The target is a DUF2059 domain-containing protein from Moraxella.

Target sequence: MKLMKKSLTAMLLGISLTFTMNATAQVPSDESLIKFMQLSEMDKAFDLGMKGSLDAQRQVFEAQIAQKEGVTPEQAKQVGMVFEKYVNQVTGQVITPQSRQKINQIFIDVAKKYYTQEEIDAYNEFLSTPIGKSVVQKTNIMTPEYMDELQKLVVQMLIDNPNLDNEKMQQDIEKEIERIFAE

Starting minibinder sequence: SVFYLNLGYRIVLIALKTLKSIVEDSKKKTKSKKTKKYLKDIIEVLDNLIRNMKIKIKITAML

Predicted structure:
Amino acid sequence: MKLMKKSLTAMLLGISLTFTMNATAQVPSDESLIKFMQLSEMDKAFDLGMKGSLDAQRQVFEAQIAQKEGVTPEQAKQVGMVFEKYVNQVTGQVITPQSRQKINQIFIDVAKKYYTQEEIDAYNEFLSTPIGKSVVQKTNIMTPEYMDELQKLVVQMLIDNPNLDNEKMQQDIEKEIERIFAE
Amino acid sequence: SVFYLNLGYRIVLIALKTLKSIVEDSKKKTKSKKTKKYLKDIIEVLDNLIRNMKIKIKITAML
Repeated sequence: MKLMKKSLTAMLLGISLTFTMNATAQVPSDESLIKFMQLSEMDKAFDLGMKGSLDAQRQVFEAQIAQKEGVTPEQAKQVGMVFEKYVNQVTGQVITPQSRQKINQIFIDVAKKYYTQEEIDAYNEFLSTPIGKSVVQKTNIMTPEYMDELQKLVVQMLIDNPNLDNEKMQQDIEKEIERIFAE
Repeated sequence: SVFYLNLGYRIVLIALKTLKSIVEDSKKKTKSKKTKKYLKDIIEVLDNLIRNMKIKIKITAML
């Protein structure tokens, strides 16, 4: 009788169960998920979406206000500064150190339902390498530019295909909703 | 990641809608026709910004 053979049998059964039942694999630790969020620069991606787009929105706002009748370029710039002040005030009321912590905790709680410790460890191992860090940095640079180019494409598609907002489709959908919720 | 980028966009959308609501209330209360005209122009531009931000949110939600 050897304890080593029982350990090998349990190890092989564990491997087989991992292949068939993702939910039975080890749940990632809070520490490993926090490390993943840091290595993935998730807070930076959030800041790019919020602060980066606010800066772009202010520039567009100023340009469009300047096109309005009776508005001088100097008046448009002054209104743009007011816009920036109050938009920053609203975002600062919603996004606080406390609400950012809650946002990050939601990611942790949800990630535990889908990822295994082994998968998160593999991510963290790769993301800790020079190549992994380069990929994350390039993703943060590339993704906003890709989104801006995609937005141009989508806007052009809507201009070229006005029937995509087809009133008949809206009416058909409404009729189906009425049918489903009738007795 | 893309979903945190999307979340950042959603916060901006909330801020734009809130500002629009404030400007609409100011437009209702002002008695100056000149001020009312400028507030209407601001609301029209905010509507454009809101529409464009909604497109960005939809695109990032699809990725």

All structures and effects described here come from computation, and none has been measured in the laboratory.

The first step combines S1D, T18L, L19M and V45S, and computed binding goes down. Binder V45 lies against target F61, Q64 and I65, whereas serine reaches only F61. Positions 18 and 19 keep their partners, so thinner hydrophobic packing at 45 is a plausible cause.

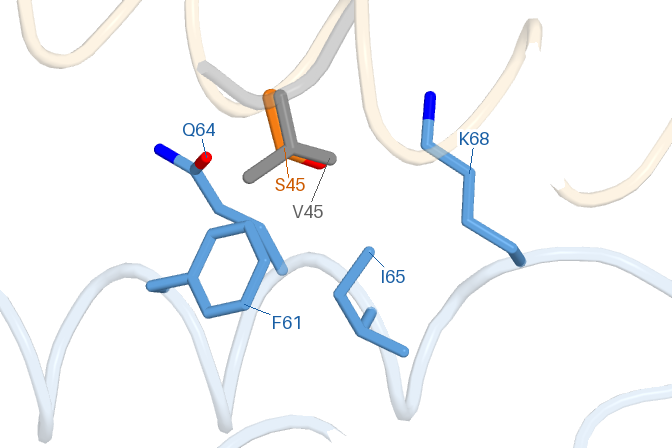
V45S is shown near target F61, Q64 and I65, with the old side chain gray, the new one orange and target residues blue. Dashes in these pictures mark polar contacts in a single prediction; a bond that most other predictions lack is treated as absent in the text.

With S1N, I22M and I59L, the starting design is expected to become a stronger binder. N1 settles against target M42 and makes a backbone hydrogen bond to N140. Leucine at 59 keeps target L150 and trades M147 for Q151 and V154, while M22 only grazes target Y86. No swap can be credited alone, and this design becomes the parent for further changes.

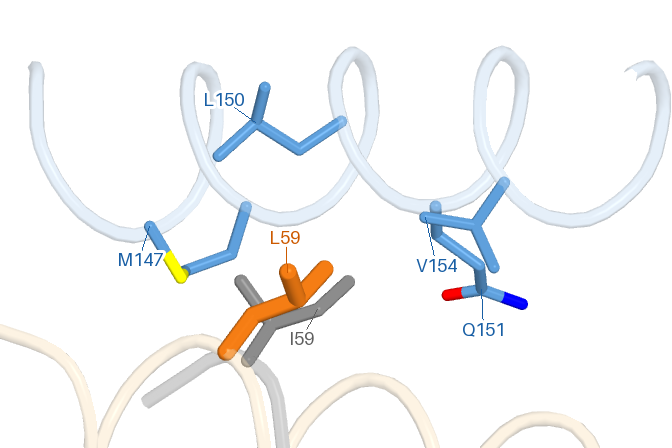
I59L is shown with target M147, L150, Q151 and V154.

Y4Q, R51K and K58A lower computed binding. Glutamine at 4 lacks the tyrosine's hydrogen bonds to target N104 and the I103 backbone, and brings a polar amide against M42, A45 and F46, which may suit that nonpolar patch poorly. Position 51 moves its salt bridge from target E167 to D165, and 58 has no lasting contact either way. The parent stays.

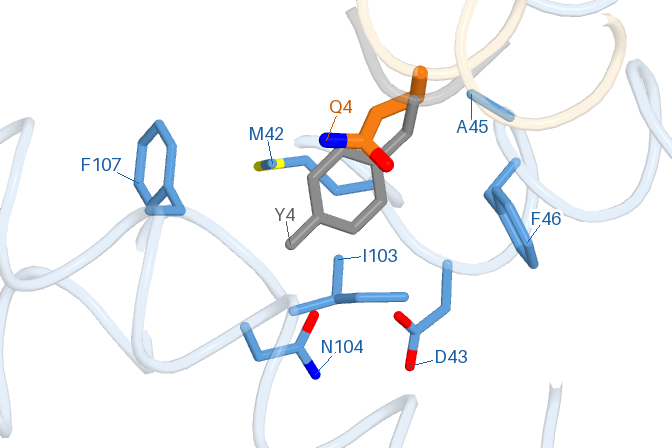
Y4Q is shown with target M42, F46, I103 and N104.

Computed binding goes up with G8V and A15I. Glycine scarcely reaches target F46, G49 and M50, but valine rests against them, and isoleucine extends position 15 from target V90 to V87 and T91. The pair probably fills hydrophobic space beside the binder's first helix, and both swaps enter the parent.

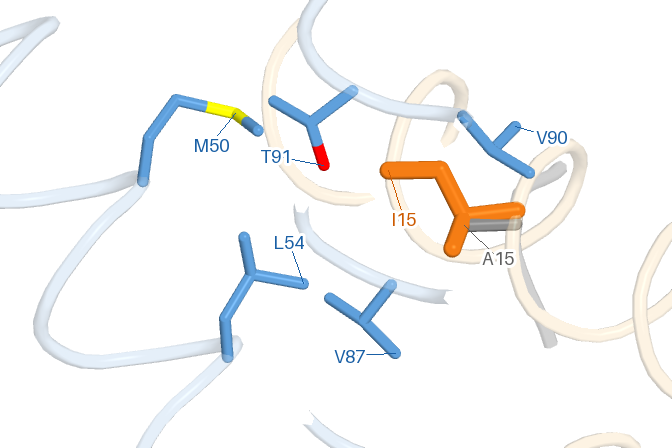
A15I is shown with target V87, V90 and T91.

V12W, I15H and R51M give what is expected to be a much weaker binder, and are dropped. W12 touches more of the target than valine and hydrogen-bonds to S53, but may crowd the site. H15 exchanges packing against target V87 and T91 for a hydrogen bond to T91, and M51 loses the salt bridge to target D165.

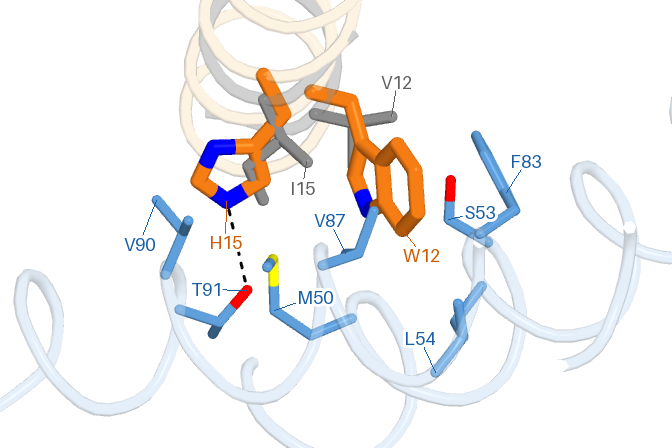
V12W and I15H are shown with target S53, F83, V87 and T91.

After L46F and L49G, computed binding goes down sharply. The new phenylalanine keeps the leucine's partners, target F61 and F83. Glycine at 49, however, gives up target V60, F61 and F83, likely leaving a cavity and perhaps loosening the second helix. The parent keeps both leucines.

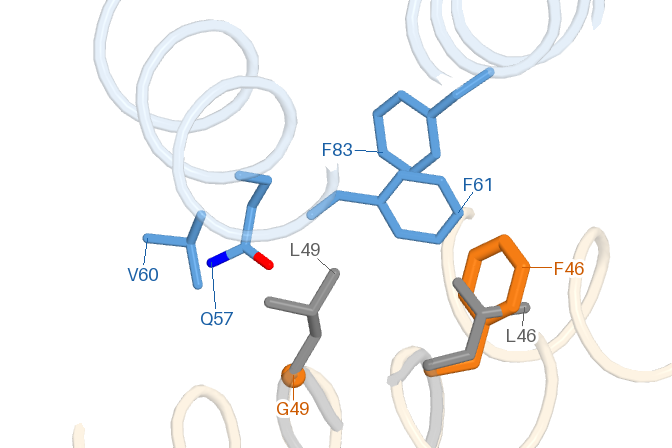
L46F and L49G are shown with target V60, F61 and F83.

The next step, N1W, M53Y, I55M and K56Y, also sends computed binding far down. W1 meets target T139, Y53 hydrogen-bonds to target S53, and M55 trades target Q151 for L158. Y56 loses the salt bridge to target D148, and binder L5 leaves target T143 and P144. The added bulk may disturb the fit, and none of it is kept.

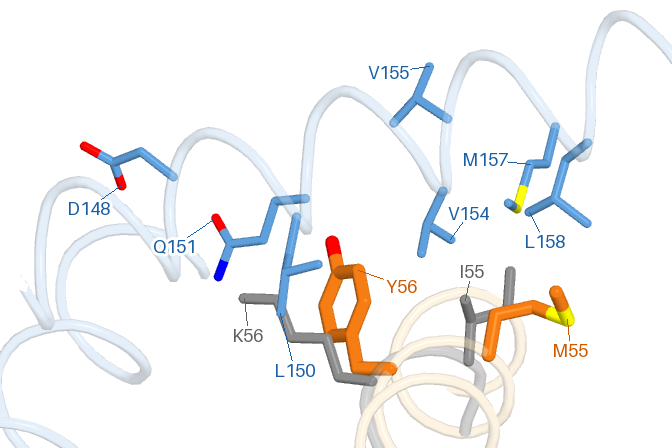
I55M and K56Y are shown with target D148, Q151, V154 and L158.

N1D, E44D and K56L leave computed binding about the same, so the parent stands. Position 1 still just brushes target T139, and the shorter D44 loses the salt bridge to target K68. L56 gives up the bridge to target D148 and lies against L150 and V154. Either these bridges contribute little or the new packing offsets their loss.

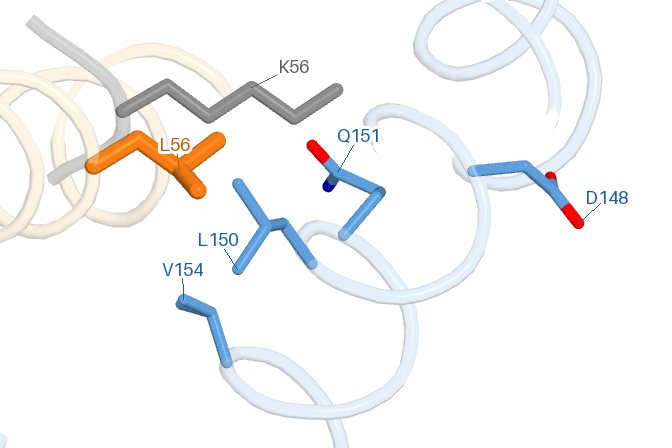
K56L is shown with target D148, L150 and V154.

A weaker binder is expected from L49I, K56E and L63M, which are set aside. The branched isoleucine gains target Q57 but loses F83, E56 cannot pair with target D148, and M63 keeps target Y146 without M147. Since the D148 bridge was expendable in the previous step, lost hydrophobic contact may matter more.

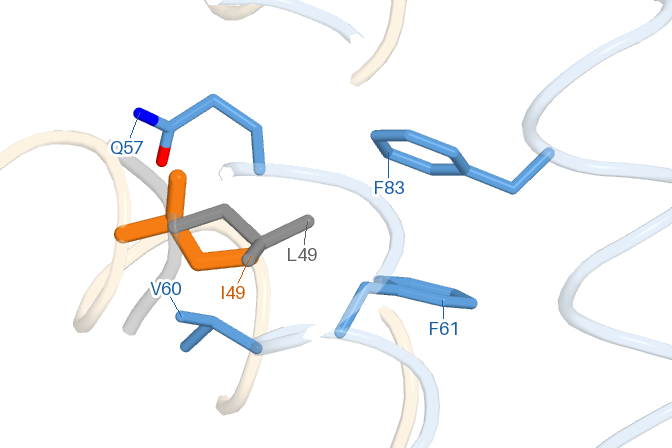
L49I is shown with target Q57, V60, F61 and F83.

T18W, V45W and M62V bring computed binding down steeply, leaving the parent in place. The variant cannot be placed reliably on the target, so no new contacts explain the result. In the parent, T18 meets target V90 and V45 sits against target F61, Q64 and I65, where tryptophans may not fit.

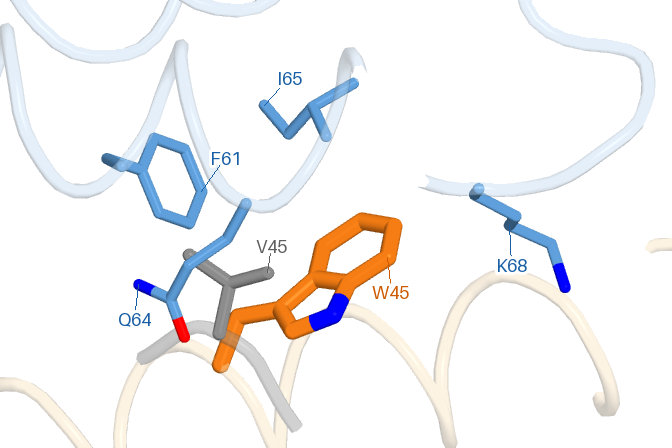
V45W is shown with target F61, Q64 and I65.

With D41M and I42Y, computed binding goes down. Methionine adds target I65 and V71 to its K68 contact, while tyrosine leaves target F61 for I65 and V79. Binder K37 also loses its hydrogen bond to the target E69 backbone. These losses may outweigh the new packing, and neither swap is retained.

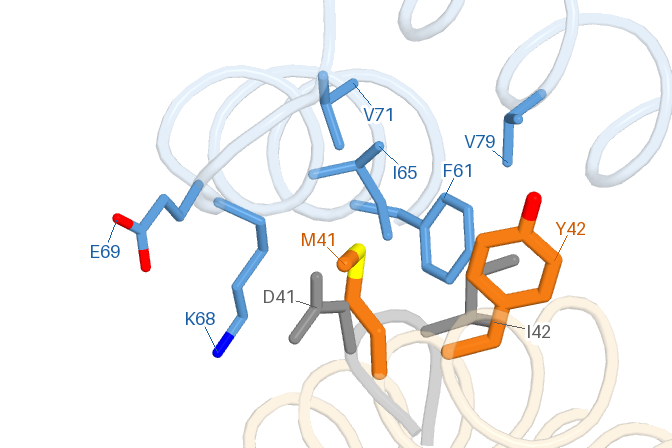
I42Y and D41M are shown with target F61, I65, K68 and V79.

The variant carrying I11V, V12S, E44D and L59K is expected to be a weaker binder and is discarded. V11 keeps its partners, but S12 replaces packing against target M50, L54 and Q57 with a hydrogen bond to S53. K59 leaves target L150 and Q151 for V154, and D44 again loses its bridge. Polar groups probably suit 12 and 59 poorly, though the binder also shifts on the target, blurring the cause.

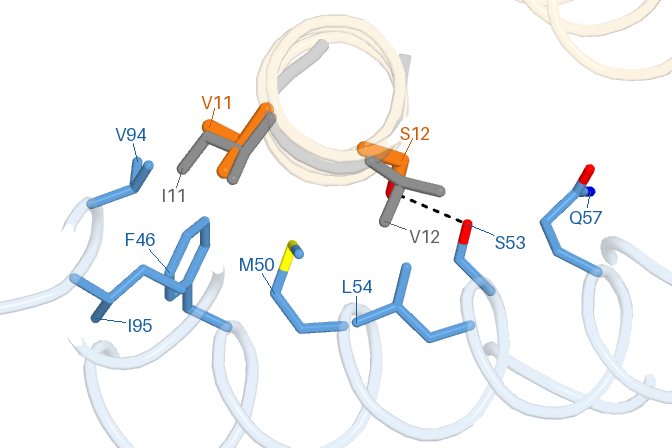
I11V and V12S are shown with target F46, M50, S53 and L54.

Y4A, L7A, I14Y and T60Y raise computed binding, and all join the parent. A4 nestles against target M42, A45 and F46, where the parent's tyrosine meets only A45, and A7 keeps target F46 but loses I103. Y14 gains target V94, while Y60 retains target M147. Binder N1 now hydrogen-bonds to target S40 and N140, suggesting that smaller side chains let this end of the helix seat better, though no swap is isolated.

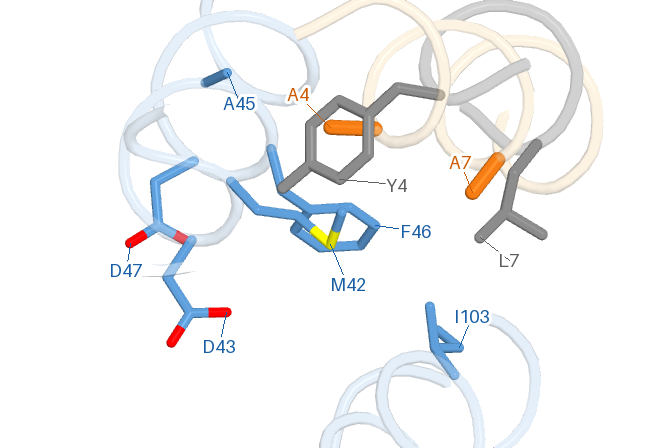
Y4A and L7A are shown with target M42, A45, F46 and I103.

L5Q and L46K take computed binding down, and the parent is unchanged. Q5 holds target P144 but loses T143. K46 still lies against target F61 and F83, where burying a charge is probably costly.

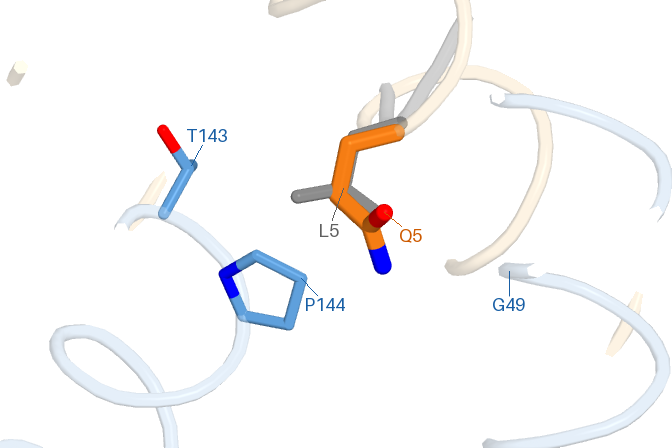
L5Q is shown with target G49, T143 and P144.

With F3L, L49Y and L59F, a much weaker binder is expected. L3 keeps target F107 but loses M42, while F59 has the same partners as leucine. Y49 hydrogen-bonds to the target backbone at Q57, V60 and F61 but loses F83, as glycine and isoleucine did, hinting that this contact matters.

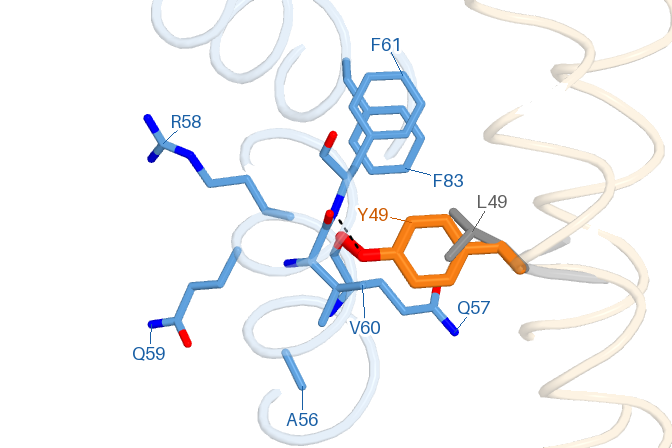
L49Y is shown with target Q57, V60, F61 and F83.

The best design is therefore the standing parent, carrying S1N, Y4A, L7A, G8V, I14Y, A15I, I22M, I59L and T60Y. It is expected to be a much stronger binder than the start, and its interface is predicted with confidence.

Final sequence: NVFALNAVYRIVLYILKTLKSMVEDSKKKTKSKKTKKYLKDIIEVLDNLIRNMKIKIKLYAML

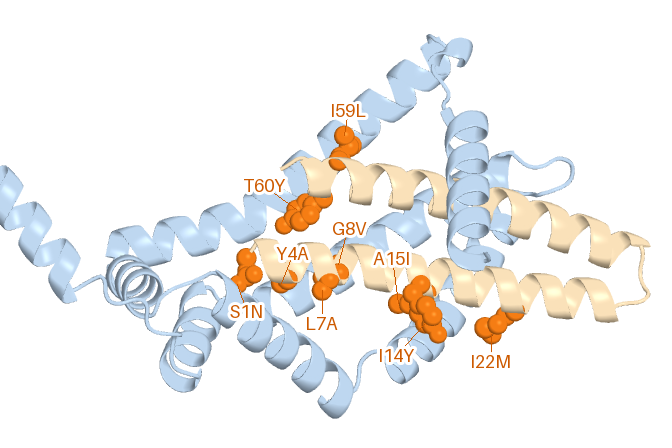
The final complex is shown with the target pale blue, the binder pale orange and side chains that differ from the start as orange spheres.

The predictions favor a largely hydrophobic face with side chains sized to the target's surface, although every preference is inferred from grouped swaps. On the first helix, V8, I11 and V12 cover target F46, M50 and L54, while Y14 and I15 reach target V87 to V94. Near the N terminus, the favored set is a hydrogen-bonding N1, aromatic F3, nonpolar L5 and alanines at 4 and 7. On the second helix, aliphatic V45, L46 and L49 cover the target patch around F61 and F83, and L59 meets target L150 and V154. The salt bridges from binder E44 and K56 appear more negotiable.

The predictions disfavor polar or charged side chains at 5, 12, 15, 45, 46 and 59, glycine at 49, and large aromatics at 12, 45 and 49. Designs that gain hydrogen bonds at the expense of this hydrophobic packing are expected to be weaker binders.